The surface this nanobody covers is a helical stretch of mixed charged and nonpolar side chains, bordered by loops, on the thioredoxin domain of the chloroplast protein CDSP32 from Arabidopsis thaliana.

Target sequence: HEEEGIEPDQLMGDVLYYGDNHSAVVQLHGRPDVEKLIDENRTGGKLIVLDVGLKHCGPCVKVYPTVLKLSRSMSETVVFARMNGDENDSCMEFLKDMNVIEVPTFLFIRDGEIRGRYVGSGKGELIGEILRYSGV

Starting nanobody: QVQLVESGGGLVQAGGSLRLSCAASRSDFTFSSMGWYRQAPGKQRELVADIYSGTRIRYADSVKGRFTIARDNAKNTAYLQMNSLKPEDTAVYYCNAFQFRGGPLQLWGQGTQVTVSS

Predicted complex (target, then binder):
Amino acid sequence: HEEEGIEPDQLMGDVLYYGDNHSAVVQLHGRPDVEKLIDENRTGGKLIVLDVGLKHCGPCVKVYPTVLKLSRSMSETVVFARMNGDENDSCMEFLKDMNVIEVPTFLFIRDGEIRGRYVGSGKGELIGEILRYSGV
Amino acid sequence: QVQLVESGGGLVQAGGSLRLSCAASRSDFTFSSMGWYRQAPGKQRELVADIYSGTRIRYADSVKGRFTIARDNAKNTAYLQMNSLKPEDTAVYYCNAFQFRGGPLQLWGQGTQVTVSS
């Protein structure tokens, strides 16, 4: 159950445990955190990639090492963030309002607007979508 | 597999009351949230009320003070008490539930018609 590139204490079966080693991935704990992040990046041209998942989610765990690596390598142009939808009621409210019906779902936000989403855990597909939304 | 079964809709005169019920077809787990949305002809579906497994409850501004949502976790059932009904409450009311136990994260009922006559 251990994922390549993640310390063992960050994985508990199919549960993504968030320790101190999250690189530049911003941890979001409710709608106010999402709103703050969007406001902070409304200008400047950076893309926000918001990884929406759950605590118990095998595909979420499998794709997260890629998210960590990208957060380091793309930090000049992309802001990466993560939310566990089942963390609390505010997070669940966010998932419901965004009509997230599968996880992981990656929301692409630029200039204060949600530009699109990718539902899935494919590394290549995620990278392709990030590059697409970054270039425009 | 799991279905939401709605009941309690119908025709009522303005000022009247209705109580909607939404029960899961299985009772072997508790949903993280349950709630009601509504859609009137020509309008977008909107949240009416939802209730989470914690203490959080939300109401649309248009129904605050008139509608009350409650849930019975032992029966996996949500109730929407609708008082002081107005013609603008006329809509199809949809039950919604949030789950983490296989299948889609969100489940929707088939909808029940509520019609409020003046």

Numbering runs sequentially along each chain, not by an antibody scheme. The target's helical positions are Asp89, Met92, Glu93, Leu95, Lys96 and Asp97; its loops add Leu54, Asp86 and Asn99 through Glu102. Every structure and outcome here is a computed view of the interface, and none is a laboratory measurement.

Q: Binder Tyr52 in CDR2 rests against target Asp89, Met92, Glu93 and Lys96, and binder Phe98 in CDR3 against target Met92, Leu95 and Lys96. How would you characterise binding after Y52K/F98L?

A: Greatly impaired, in the prediction. No reliable pose emerges. Losing two aromatic rings may strip away packing, though their effects cannot be separated. The start remains the running best.

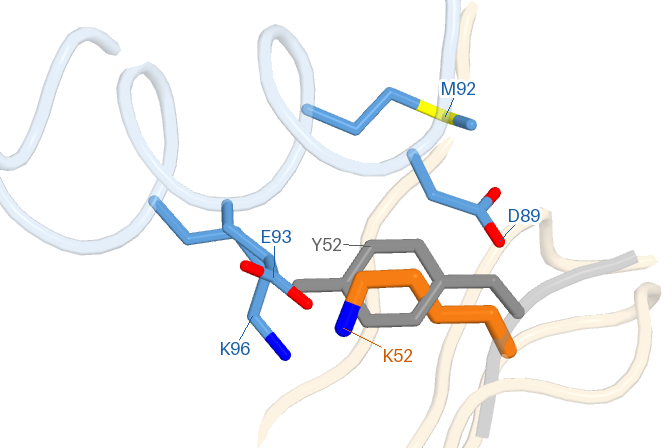
Y52K beside target Asp89, Met92, Glu93 and Lys96, with the old side chain gray, the new one orange and target residues blue. Here and below, any dashes link polar atoms that lie close in one sampled model; some don't hold up in repeat predictions, and the text doesn't count them.

Q: Binder Arg58 in CDR2 forms salt bridges with target Glu93 and Asp97, near the like-charged Lys96, which binder Gln106 in CDR3 touches. Would binding be better or worse after R58T/Q106M?

A: Far worse, as modelled. The nanobody cannot be placed with confidence. Threonine cannot make those salt bridges, a plausible cause, but Q106M may contribute.

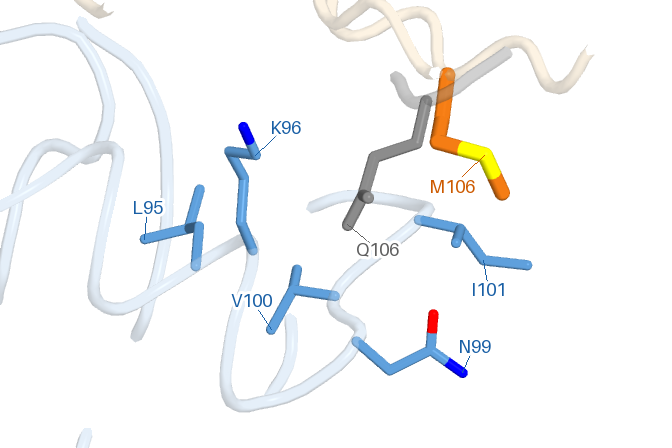
Q106M, overlaid on the earlier pose, with target Leu95, Lys96, Asn99, Val100 and Ile101.

Q: In CDR3, binder Asn96 grazes target Lys96, and binder Phe100 lies against target Leu54, Asp86 and Met92. What would you expect N96Y/F100Y to do to binding strength?

A: Probably weaken it severely, the prediction says. No dependable pose is found, so crowding by the added ring or hydroxyl is only a guess.

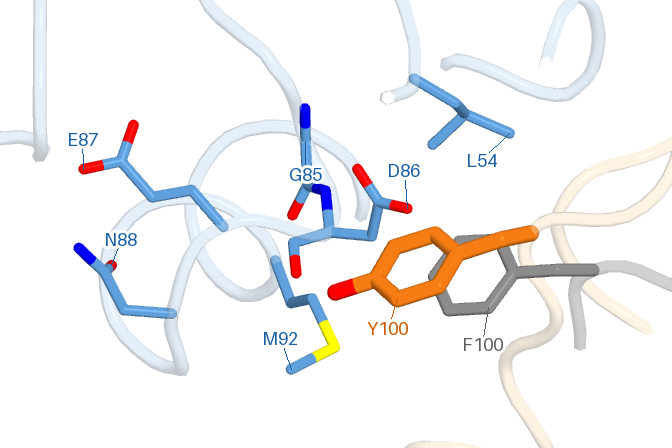
F100Y, overlaid on the earlier pose, near target Leu54, Asp86 and Met92.

Q: Binder Ser32 in CDR1 touches target Met92. Binder Leu105 in CDR3 lies along target Val100, Ile101 and Glu102, with a backbone-to-backbone hydrogen bond to Ile101. Does S32I/L105N lose affinity?

A: Yes, predicted affinity is lost. Binder Ile32 still meets target Met92, but binder Asn105 makes no lasting contact, and neighbouring Pro104 settles against target Leu95, Val100 and Ile101. A polar amide may suit this largely nonpolar stretch poorly, though neither substitution is isolated.

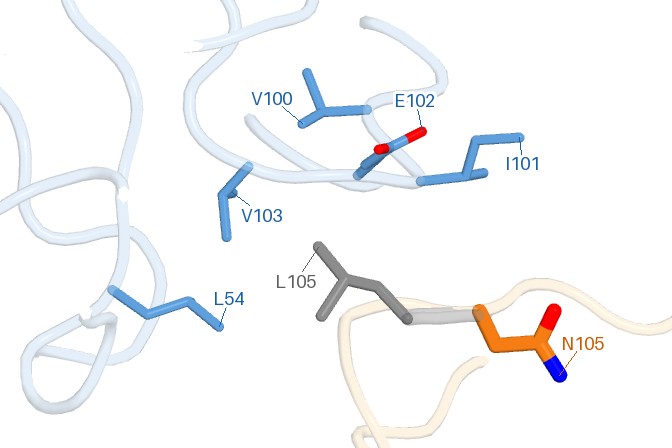
L105N with target Leu54, Val100, Ile101, Glu102 and Val103.

Q: Binder Arg56 in CDR2 touches target Asp89 and forms a salt bridge with Glu93, while binder Phe98 covers target Met92, Leu95 and Lys96. What's the binding verdict on R56S/F98W?

A: Favorable: much stronger predicted binding, making this the running best. Target Asp89 now takes hydrogen bonds from the binder's Ser56 hydroxyl and the backbone of Gly54, Thr55 and Ser56. Binder Trp98 spans target Leu95, Lys96 and Val100. Serine may let CDR2 cradle the carboxylate while the larger ring reaches farther; either or both could explain the gain.

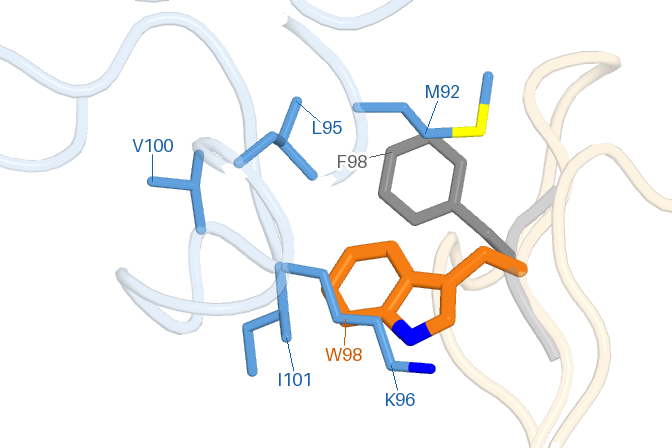
F98W with target Met92, Leu95, Lys96, Val100 and Ile101.

Q: Binder Ser32 still sits against target Met92. True or false: S32G would cost some binding.

A: False; the design gains predicted binding and becomes the running best. Binder Gly32 only brushes target Met92. The contacts do not explain the gain, though glycine may relieve crowding or backbone strain.

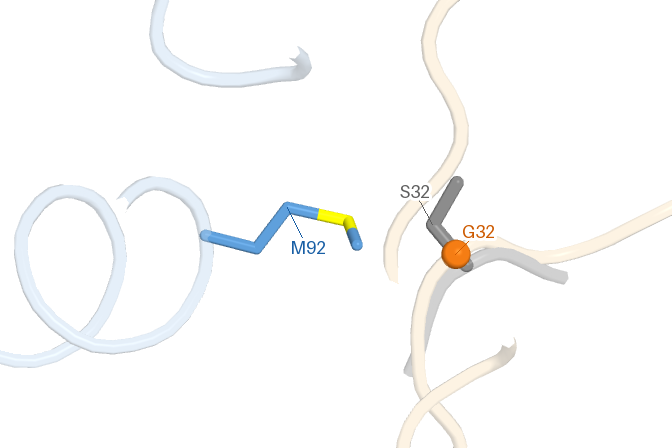
S32G beside target Met92.

Q: Binder Gln99 in CDR3 has no stable contact with the target. How would you characterise the outcome of Q99K?

A: Impaired binding is predicted. The lysine also stays clear, but binder Trp98 trades target Leu95 for Asn99, and binder Tyr37 replaces Tyr52 against target Lys96. The effect seems indirect.

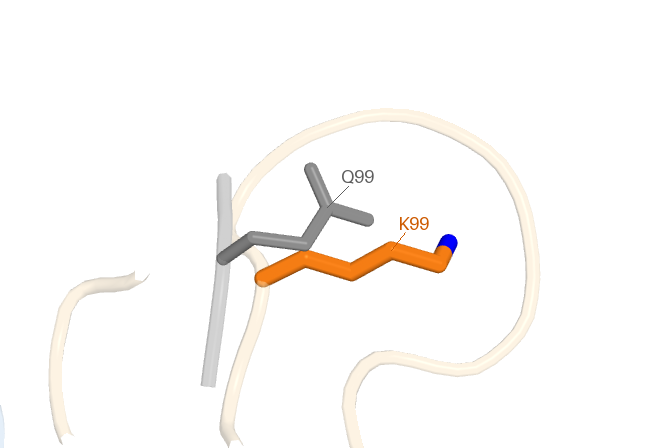
Q99K, with no target residue near enough to draw.

Q: The backbone of binder Gly54 in CDR2 hydrogen-bonds to target Asp89. Would the nanobody bind better or worse after G54H?

A: Much worse, by computation. Binder His54 loses steady contact, and neighbouring Thr55 also loses its bond to target Asp89. This turn probably needs glycine's small size or backbone freedom.

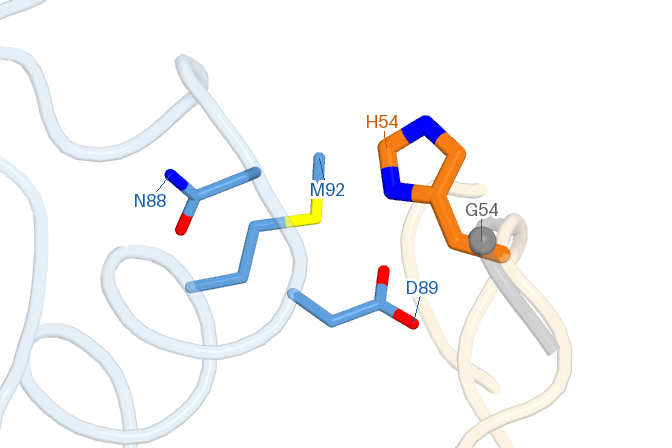
G54H with target Asn88, Asp89 and Met92.

Q: Binder Gly32 skims target Met92. What, if anything, would G32Y do to binding?

A: It is expected to weaken it greatly. Yet binder Tyr32 hydrogen-bonds to target Asp89, at both side chain and backbone, and presses on Met92. Accommodating the ring may cost more than these contacts return.

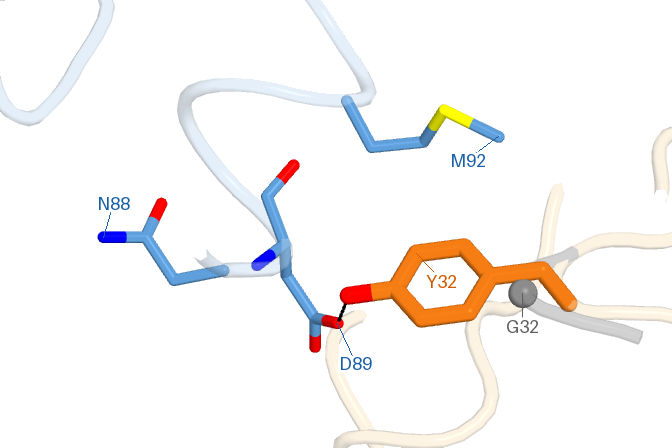
G32Y with target Asn88, Asp89 and Met92.

Q: Binder Thr55 in CDR2 bonds to target Asp89 through its backbone, while binder Arg101 in CDR3 makes no persistent contact. Does T55G/R101G lose affinity?

A: No, it gains modelled affinity and is carried forward as the running best. Binder Gly55 keeps the backbone bond, and Gly101 stays off the target. The contacts offer no explanation; perhaps one or both loops settle more easily.

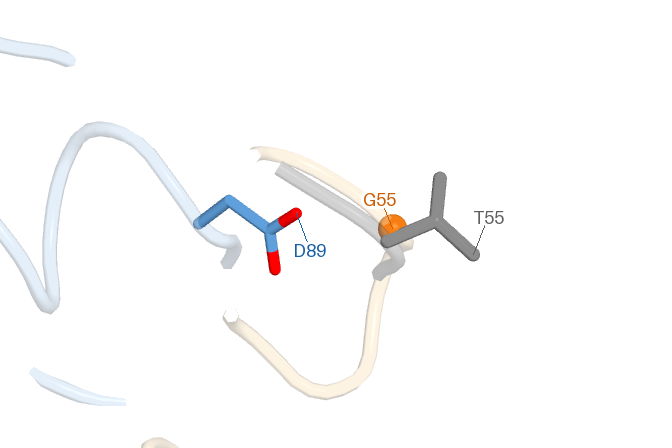
T55G beside target Asp89.

Q: Binder Phe100 nestles among target Leu54, Asp86, Met92 and Leu95, while binder Gly102 has no regular partner on the target. What's the verdict on F100L/G102V?

A: Unfavorable: weaker computed binding. Binder Leu100 keeps target Asp86 and Met92 but loses both leucines, and binder Val102 adds no contact. Leucine probably fills this site less well than a ring, though the valine could also constrain CDR3.

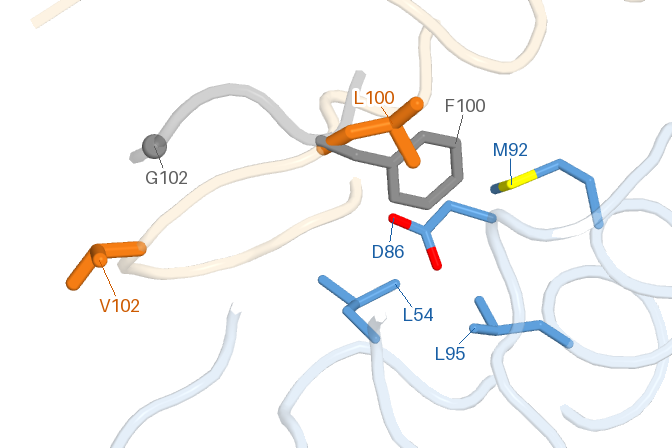
F100L/G102V with target Leu54, Asp86, Met92 and Leu95.

Q: Binder Pro104 in CDR3 does not consistently touch the target. True or false: P104G would cost some binding.

A: True, predicted binding is lost. The glycine makes no steady contact either, so the reason may be that proline's rigidity helps shape the loop.

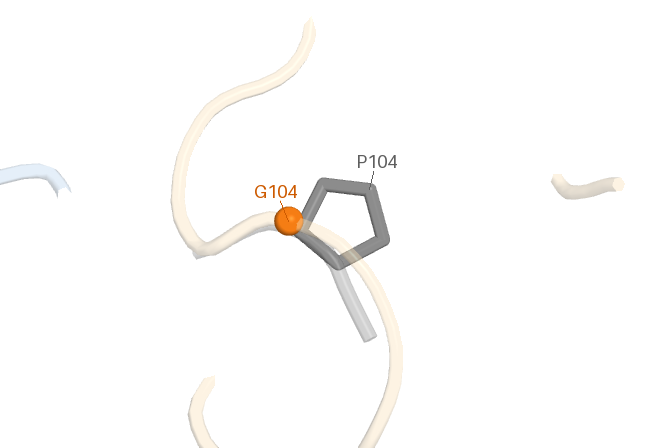
P104G, with no target residue near enough to draw.

Q: Binder Ser53 in CDR2 lightly touches target Asp89 and Met92. How would you characterise binding after S53R?

A: Essentially unchanged in the prediction, so the running best keeps serine. The arginine only skirts target Asp86, Asp89 and Met92. Opposite charges nearby do not guarantee a salt bridge.

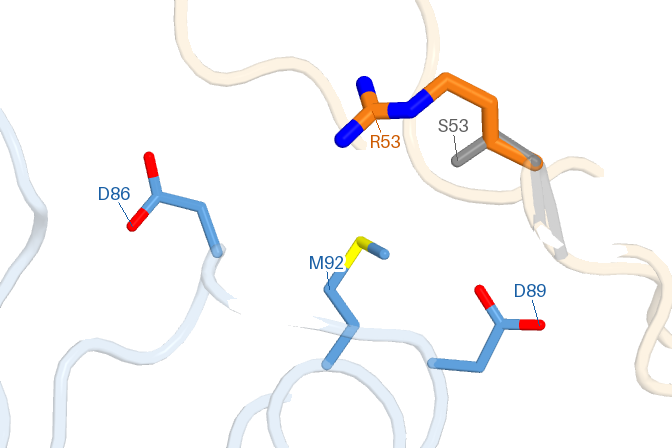
S53R with target Asp86, Asp89 and Met92.

Q: Binder Gly32 just reaches target Met92, and binder Gly103 in CDR3 holds no steady contact. Is binding better or worse after G32N/G103R?

A: Worse, as modelled. Binder Asn32 leans on target Met92, binder Arg103 finds no partner, and binder Trp98 trades target Val100 for Met92. This fits a preference for glycine at binder position 32, although the arginine may share the blame.

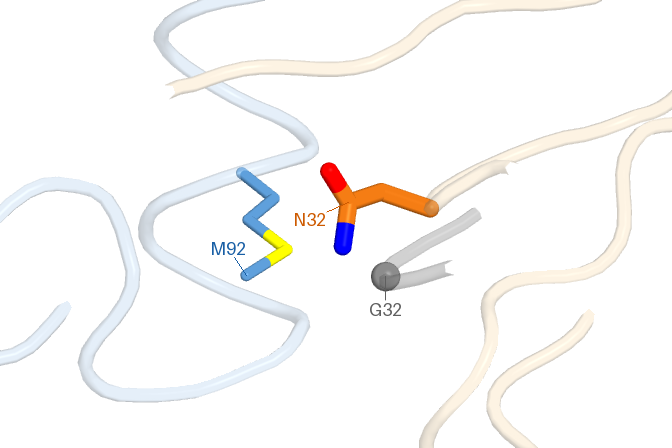
G32N beside target Met92.

Q: Binder Tyr52 lies across target Asp89, Met92 and Glu93, and binder Gln106 grazes target Asn99 and Ile101. What would you expect from Y52F/Q106D?

A: Probably weaker binding, the prediction suggests. Binder Phe52 keeps the ring's contacts and adds target Lys96, but binder Asp106 disengages, and binder Phe100 leaves target Asp86 and Met92. The new charge may unsettle CDR3, though this design alone cannot show that.

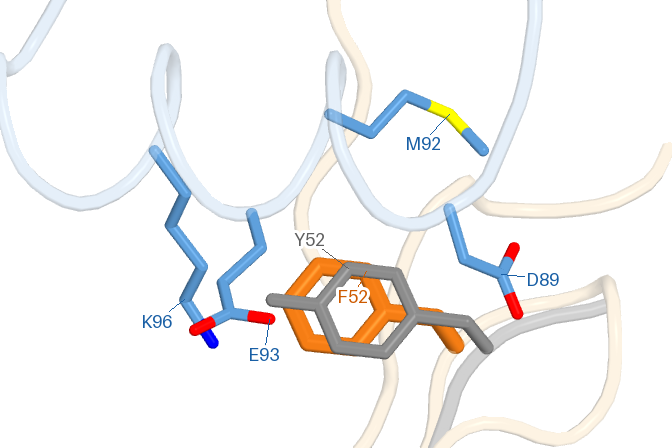
Y52F with target Asp89, Met92, Glu93 and Lys96.

Q: Binder Phe31 in CDR1 has no lasting target contact, while binder Tyr52 covers target Asp89, Met92 and Glu93. Does F31I/Y52F lose affinity?

A: No, predicted affinity is about preserved, and the running best stands. Binder Phe52 covers the same residues, and Ile31 stays clear. The hydroxyl appears dispensable, which points to Q106D as the likelier cause of the previous loss.

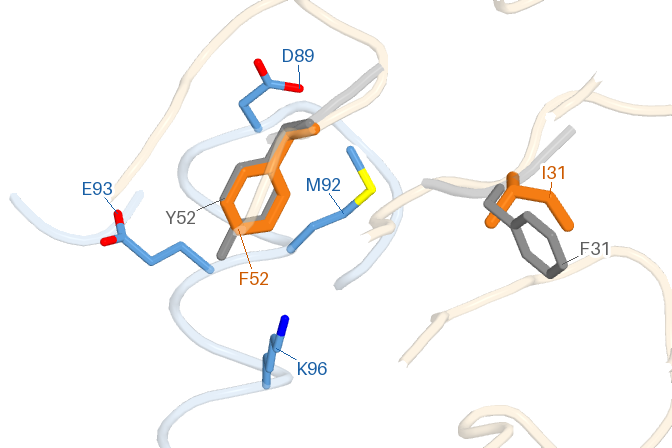
F31I/Y52F with target Asp89, Met92, Glu93 and Lys96.

The best design overall carries S32G/T55G/R56S/F98W/R101G. It has a confidently modelled interface and is predicted to bind far better than the start.

Final nanobody: QVQLVESGGGLVQAGGSLRLSCAASRSDFTFGSMGWYRQAPGKQRELVADIYSGGSIRYADSVKGRFTIARDNAKNTAYLQMNSLKPEDTAVYYCNAWQFGGGPLQLWGQGTQVTVSS

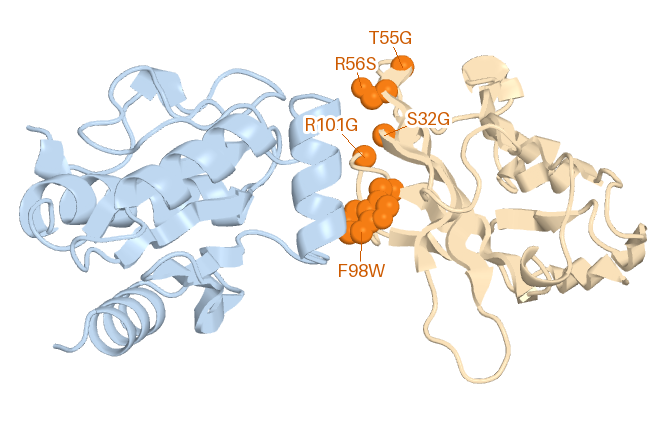
The whole final complex, with the target pale blue, the binder pale orange and side chains that differ from the start as orange spheres.

Against this target, the predictions favor a compact CDR2 turn, Gly54, Gly55 and Ser56, that offers backbone and hydroxyl hydrogen bonds to target Asp89. The favored designs keep an aromatic ring at binder position 52 across the helix, along with complementary charges: binder Asp50 for target Lys96, and binder Arg58 for target Glu93 and Asp97.

In CDR3 they favor large nonpolar side chains: binder Trp98 over target Leu95, Lys96, Val100 and Ile101, binder Phe100 among target Leu54, Asp86, Met92 and Leu95, and binder Leu105 on target Ile101. Much of this evidence comes from paired substitutions. Single substitutions support glycine at binder positions 32 and 54 and proline at 104. The predictions advise against bulk at those glycines, lysine at binder position 99 and probably aspartate at 106.